User: The target is Prevotella 2-amino-4-hydroxy-6-hydroxymethyldihydropteridine diphosphokinase: MDKGTRIIVSIGSNFNAKENITLAKRKLAFMLGNDTVFTKEMWTDPIGIESEKFINCICFSTTKHTLSQITKAFKQLEKRCERSKKNDLQNKITLDIDILMYGETKLHIDDWNRDYIKTLMNDYENNKELFIIDKTL
The starting nanobody, numbered sequentially, is: QVKLQESGGGLVQPGGSLRLSCASSVPLSNIFHAGWYRQAPGKQRELVAGIIAGIMRRYADSVKGRFTISRDDAKNTVFLQMNSLTTEDTAVYYCNADVSVGDVSGEYWGQGTQVTVSS

Modelled complex:
Amino acid sequence: MDKGTRIIVSIGSNFNAKENITLAKRKLAFMLGNDTVFTKEMWTDPIGIESEKFINCICFSTTKHTLSQITKAFKQLEKRCERSKKNDLQNKITLDIDILMYGETKLHIDDWNRDYIKTLMNDYENNKELFIIDKTL
Amino acid sequence: QVKLQESGGGLVQPGGSLRLSCASSVPLSNIFHAGWYRQAPGKQRELVAGIIAGIMRRYADSVKGRFTISRDDAKNTVFLQMNSLTTEDTAVYYCNADVSVGDVSGEYWGQGTQVTVSS
């Protein structure tokens, strides 16, 4: 059975963070389907801006859509969570969605070395037998 | 303020076809996802089909290959084409949309339209 293309997605929020992360997780599971798995949520200090702390979470799933389609859909999800230029200028990041991997292609290379990304990836590896995910990547 | 109006339900014989329409009072470009749910007597409401971000489609396993969701942005309308209907498809069908427009953001439901598949 073709299970589609593997995708790894980071999500983060520093404004109404719990509500926005909760909504984002629900919408991502709706978008990507039943094999979607989330790591634990982790609070972090902001990187590159002065703001409140972020909640971060990583999503693992598959998709039958192209990278271009998924990128556009994720931008619309950010807007659904009221991401805007006005909020961004005030360092209020309601939702930030980054595709870290699509298929075998890593994206946002600098992010892969950040401590919280490593911590959340380890959370997934330590608990992946409890997740419904195909190990034949 | 935001209104969703279903139409196209009715009585049809097994093997027949119906096309449901859901007219939206807001442009479809302001909708994050829209779709169709159904509820048969004594059962929980279940997703039938959805369009997410105007480009991604999702179907319940029980309707794949028989039902097709589509949208017409010029008419502000989402459609569900239902082919090869069986008695198991008998239900009230509800339009649902998640609107992404300022103070009216949120999920909205239509009133439902009855689909009955019977000899």

Model: All structures and binding outcomes here are computed, and none has been measured.

User: The binder's I52, in CDR2, rests against target F30 and M31. What effect does I52Y have on binding?

Model: Strongly negative, by prediction. No reliable pose emerges; tyrosine may be too bulky or polar for this hydrophobic patch.

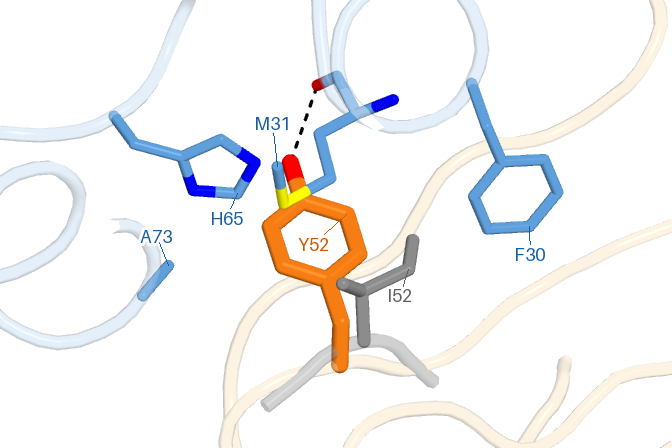
I52Y near target F30, M31, H65 and A73, with the old side chain gray, the new one orange and target residues blue. Throughout, dashed lines are the polar contacts of just the one model drawn; the discussion ignores those that don't recur across predictions.

User: D98, in CDR3, forms salt bridges with target K27 and R80. Would D98L beat the incumbent, still the starting design?

Model: Probably not; it is predicted to fall far short. Its placement is uncertain, and leucine presumably leaves those positive charges without a partner.

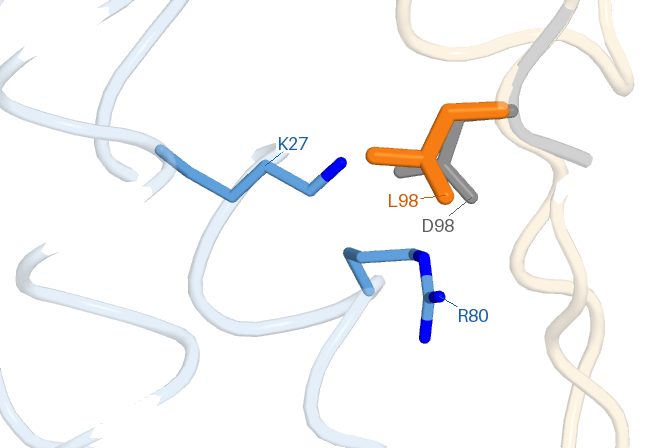
D98L laid onto the earlier design's pose, beside target K27 and R80.

User: F32, in CDR1, nestles among target K27, M31, Q76, L77 and R80. Does F32Y make a stronger partner?

Model: No, a weaker one in the model. Tyrosine keeps K27, Q76 and L77 but loses M31 and R80, suggesting that the added hydroxyl disturbs the ring's fit.

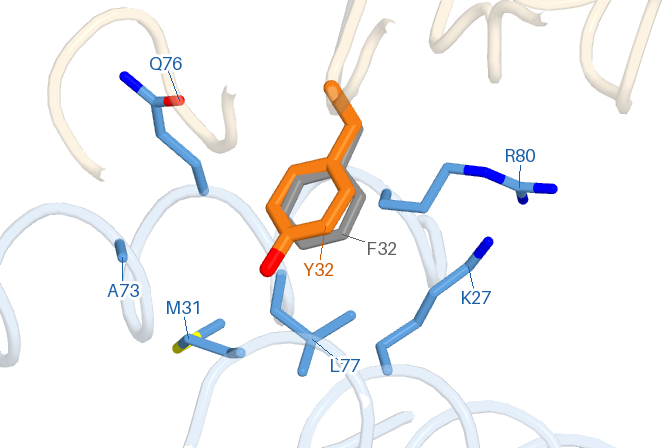
F32Y among target K27, M31, A73, Q76, L77 and R80.

User: What does D98K do, in place of the aspartate that pairs with target K27 and R80?

Model: Its predicted effect is sharply negative, with no dependable pose. Lysine likely turns attraction to those residues into repulsion.

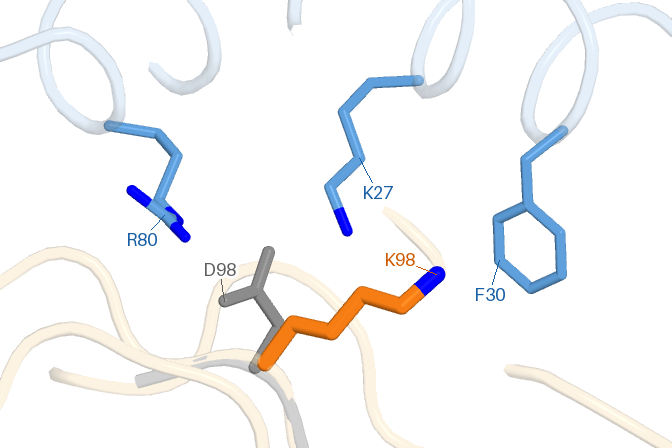
D98K laid onto the earlier design's pose, near target K27, F30 and R80.

User: Would F32G, replacing the ring that touches target M31, L77 and their neighbors, outdo the incumbent?

Model: Probably not; the prediction is far worse and the pose unresolved. Glycine offers no side chain, so this site seems to need filling, and phenylalanine apparently fits better than tyrosine.

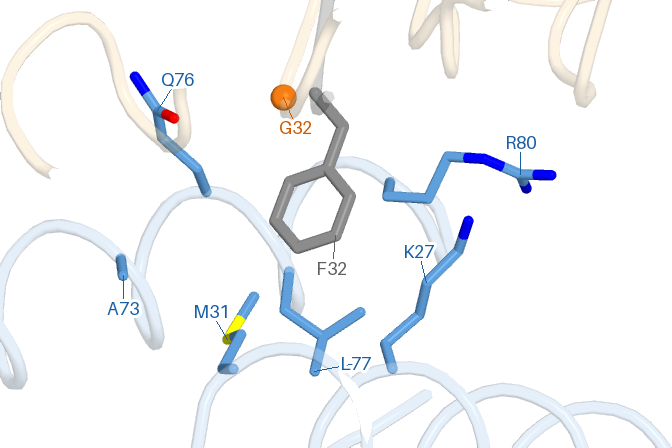
F32G with target K27, M31, A73, Q76, L77 and R80.

User: M56, in CDR2, lies against target M31, H65 and I70. Does M56Q give a stronger partner?

Model: No, a much weaker one is expected, and it cannot be placed reliably. Glutamine is similar in length, so its polar amide is the likely liability on this largely nonpolar surface.

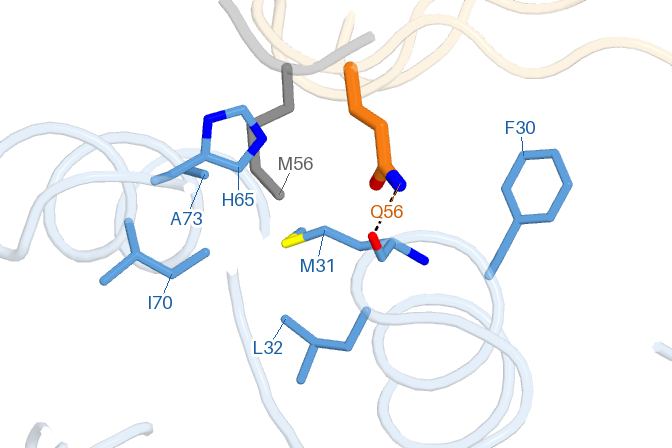
M56Q near target F30, M31, L32, H65, I70 and A73.

User: How does D98H affect binding, given the aspartate's salt bridges to target K27 and R80?

Model: Very negatively, as computed, with no trustworthy pose. Leucine, lysine and histidine all lack a negative charge, which is probably what this position needs.

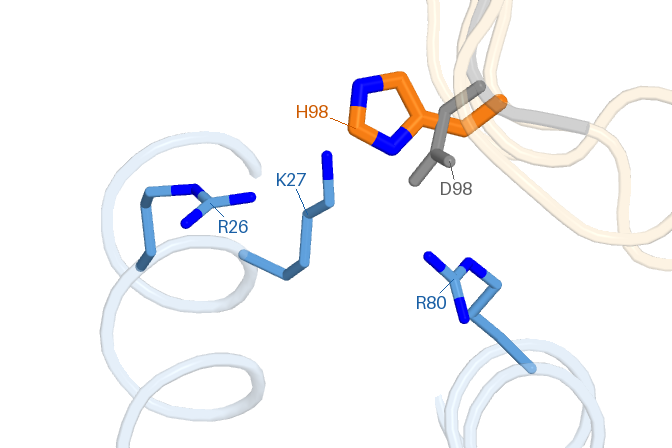
D98H beside target R26, K27 and R80.

User: E107, in CDR3, pairs with target R26 and K27. If built, would E107N beat the incumbent?

Model: Probably not; it is predicted to fall short. The pose is uncertain, but a shorter, neutral asparagine cannot form the salt bridges that appear to help the starting design.

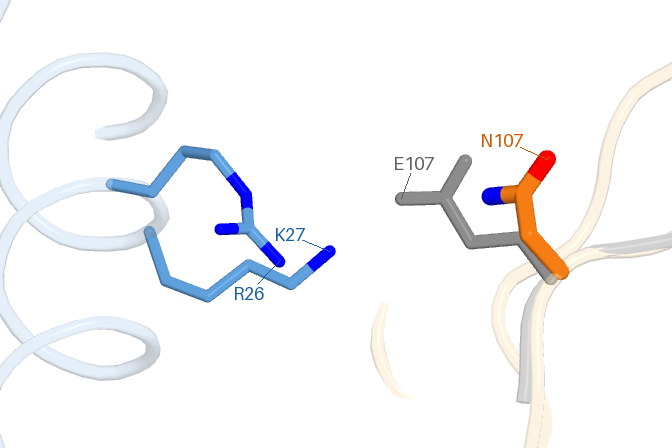
E107N near target R26 and K27.

User: H33, in CDR1, hydrogen-bonds to target K27 and leans on both K27 and F30. Does H33S make a stronger partner?

Model: Yes, a stronger one by prediction, and it becomes the incumbent. Serine keeps the K27 hydrogen bond while the pose shifts. Binder R58 now lies against target F30 and hydrogen-bonds to the L32 backbone, while binder A53 leaves target Q76 and E107 loses its salt bridges. The smaller side chain may let the nanobody settle into a better position that relies less on E107.

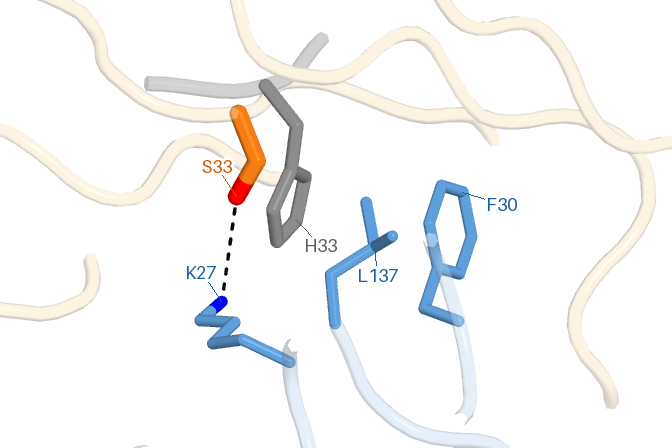
H33S with target K27, F30 and L137.

User: R57, in CDR2, has no consistent target contact. What is the effect of adding R57K?

Model: Positive in the model, making H33S+R57K the incumbent. Lysine only grazes target F30, while binder R58 comes up against target K135 despite their like charges. These contacts do not readily explain the gain.

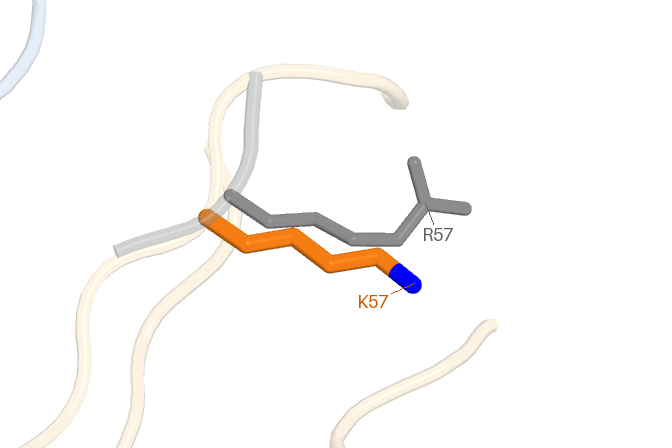
R57K, with no target residue close enough to be drawn.

User: I55, also in CDR2, touches target Q69. Would I55D outperform the incumbent?

Model: Probably not; they are predicted to be about even, so I55 stays. The backbone of D55 hydrogen-bonds to Q69. Binder S29, F32 and A53 gain contacts with target Q76, M31 and Q76, respectively, while binder F32, S33 and I52 lose their links to target R80, K27 and L137. The changes may roughly cancel.

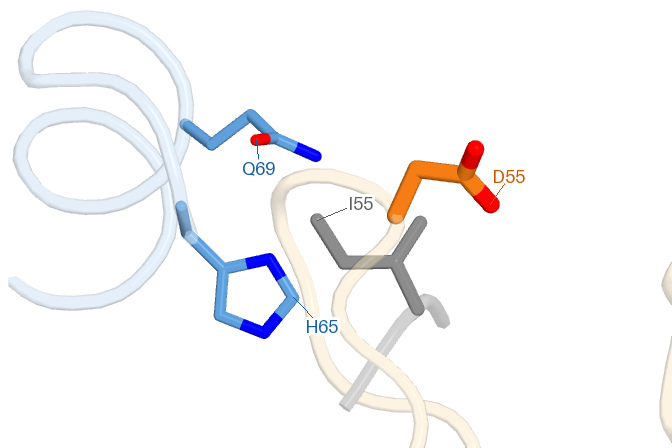
I55D beside target H65 and Q69.

User: In CDR3, S100 brushes target K79 and R80, and V104 has no regular contact. Does S100T+V104R give a stronger partner?

Model: Yes, a stronger one is predicted, and both substitutions join the incumbent. T100 still only brushes K79 and R80, and R104 just reaches target E82. Binder S105 now rests against target R80 and makes a backbone hydrogen bond with E82. The loop may sit better, possibly aided by attraction between R104 and E82, but neither substitution can be credited alone.

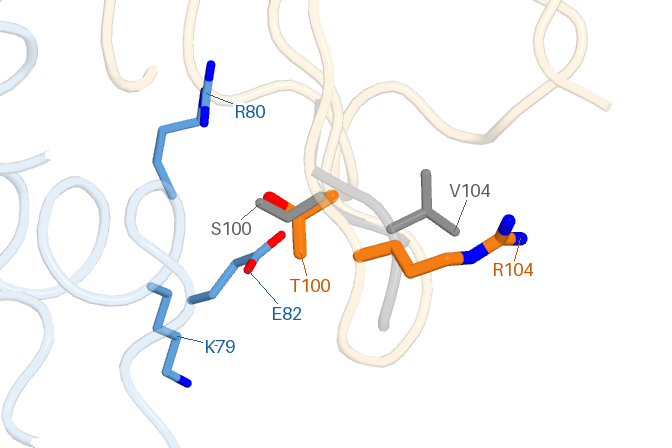
S100T+V104R near target K79, R80 and E82.

User: With T100 lightly touching target K79 and R80, what effect does T100D have?

Model: A strongly negative one, as modelled. Aspartate presses against R80 without forming a salt bridge, and binder I52 gains target K27. However, binder S33 and Y37 lose target L137, and binder L47 loses T136. The binder may be pulled away from the target's tail, so an acid beside basic residues is no guarantee of improvement.

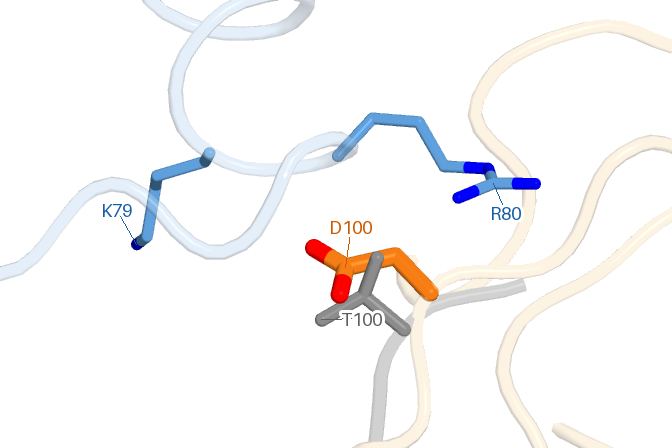
T100D beside target K79 and R80.

User: R58, in CDR2, hydrogen-bonds to target N34 and the backbone of A29, F30 and L32, and lies against F30 and K135. Would R58V beat the incumbent?

Model: Probably not; it is expected to fall far short. Valine keeps only the F30 packing. Binder T100 moves against target R80, but binder S33 loses target K27 and L137, and L47 loses T136. Arginine's hydrogen bonds probably matter much more than any repulsion from K135.

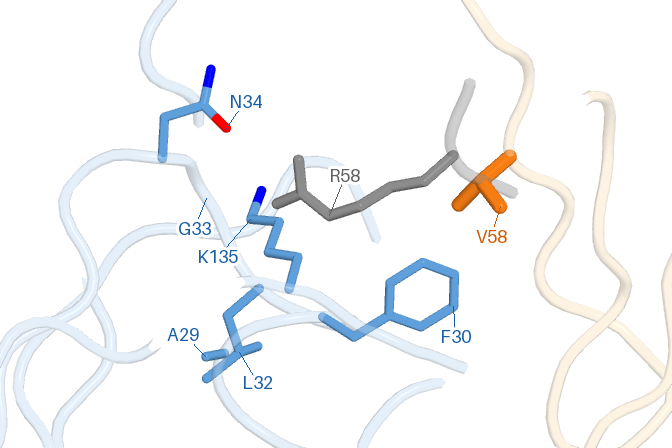
R58V with target A29, F30, L32, G33, N34 and K135.

User: The binder's A34, in CDR1, makes slight contact with target L137. Does A34H make a stronger partner?

Model: No, a weaker one by prediction, so the incumbent stands. Histidine hardly touches L137 either, while binder S33 loses its hydrogen bond to target K27, and Y37 and L47 lose L137 and T136, respectively. The larger side chain may disturb its neighbors.

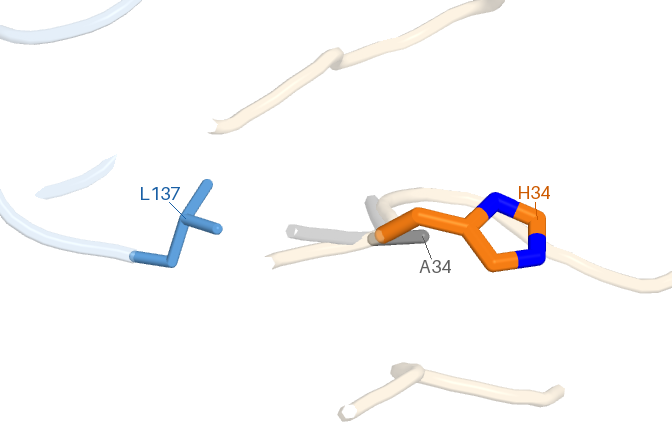
A34H near target L137.

User: Which design comes out best overall?

Model: H33S+R57K+S100T+V104R, which is predicted to bind far better than the starting design and has a confidently modelled interface.

Its sequence is: QVKLQESGGGLVQPGGSLRLSCASSVPLSNIFSAGWYRQAPGKQRELVAGIIAGIMKRYADSVKGRFTISRDDAKNTVFLQMNSLTTEDTAVYYCNADVTVGDRSGEYWGQGTQVTVSS

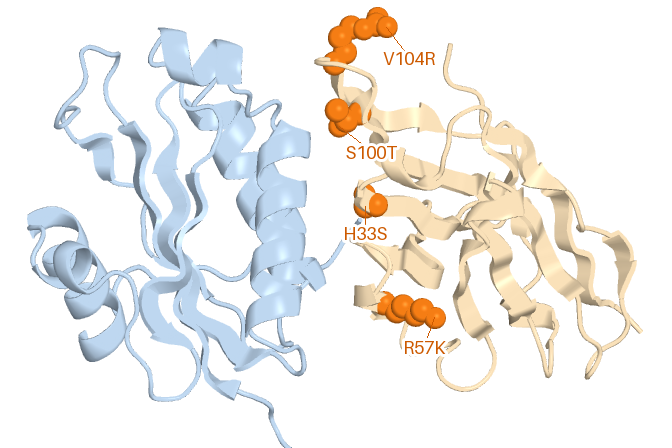
The final complex, with the target pale blue, the binder pale orange and side chains that differ from the start as orange spheres.

User: What does this target want from a binder?

Model: The predictions favor hydrophobic side chains of the right shape against its helices: binder F32 among target K27, Q76, L77 and R80, I52 on target F30 and M31, and M56 by target M31, H65 and A73. They also favor an acid at binder position 98 to bridge target K27 and R80, and arginine at 58 to hydrogen-bond with the target backbone around F30.

Small residues suit binder positions 33 and 34, with S33 hydrogen-bonding to target K27. Framework Y37 and L47 hold the target's T136 and L137 tail, and binder S105 engages target R80 and E82. Lysine is preferred at 57 for unclear reasons, T100 and R104 are supported only as a pair, and position 55 accepts isoleucine or aspartate.

The predictions argue against tyrosine at 32 or 52, glycine at 32, glutamine at 56, histidine at 34 and aspartate at 100, as well as E107N in the starting design. Giving up the charge of D98 or the hydrogen bonds of R58 looks especially costly.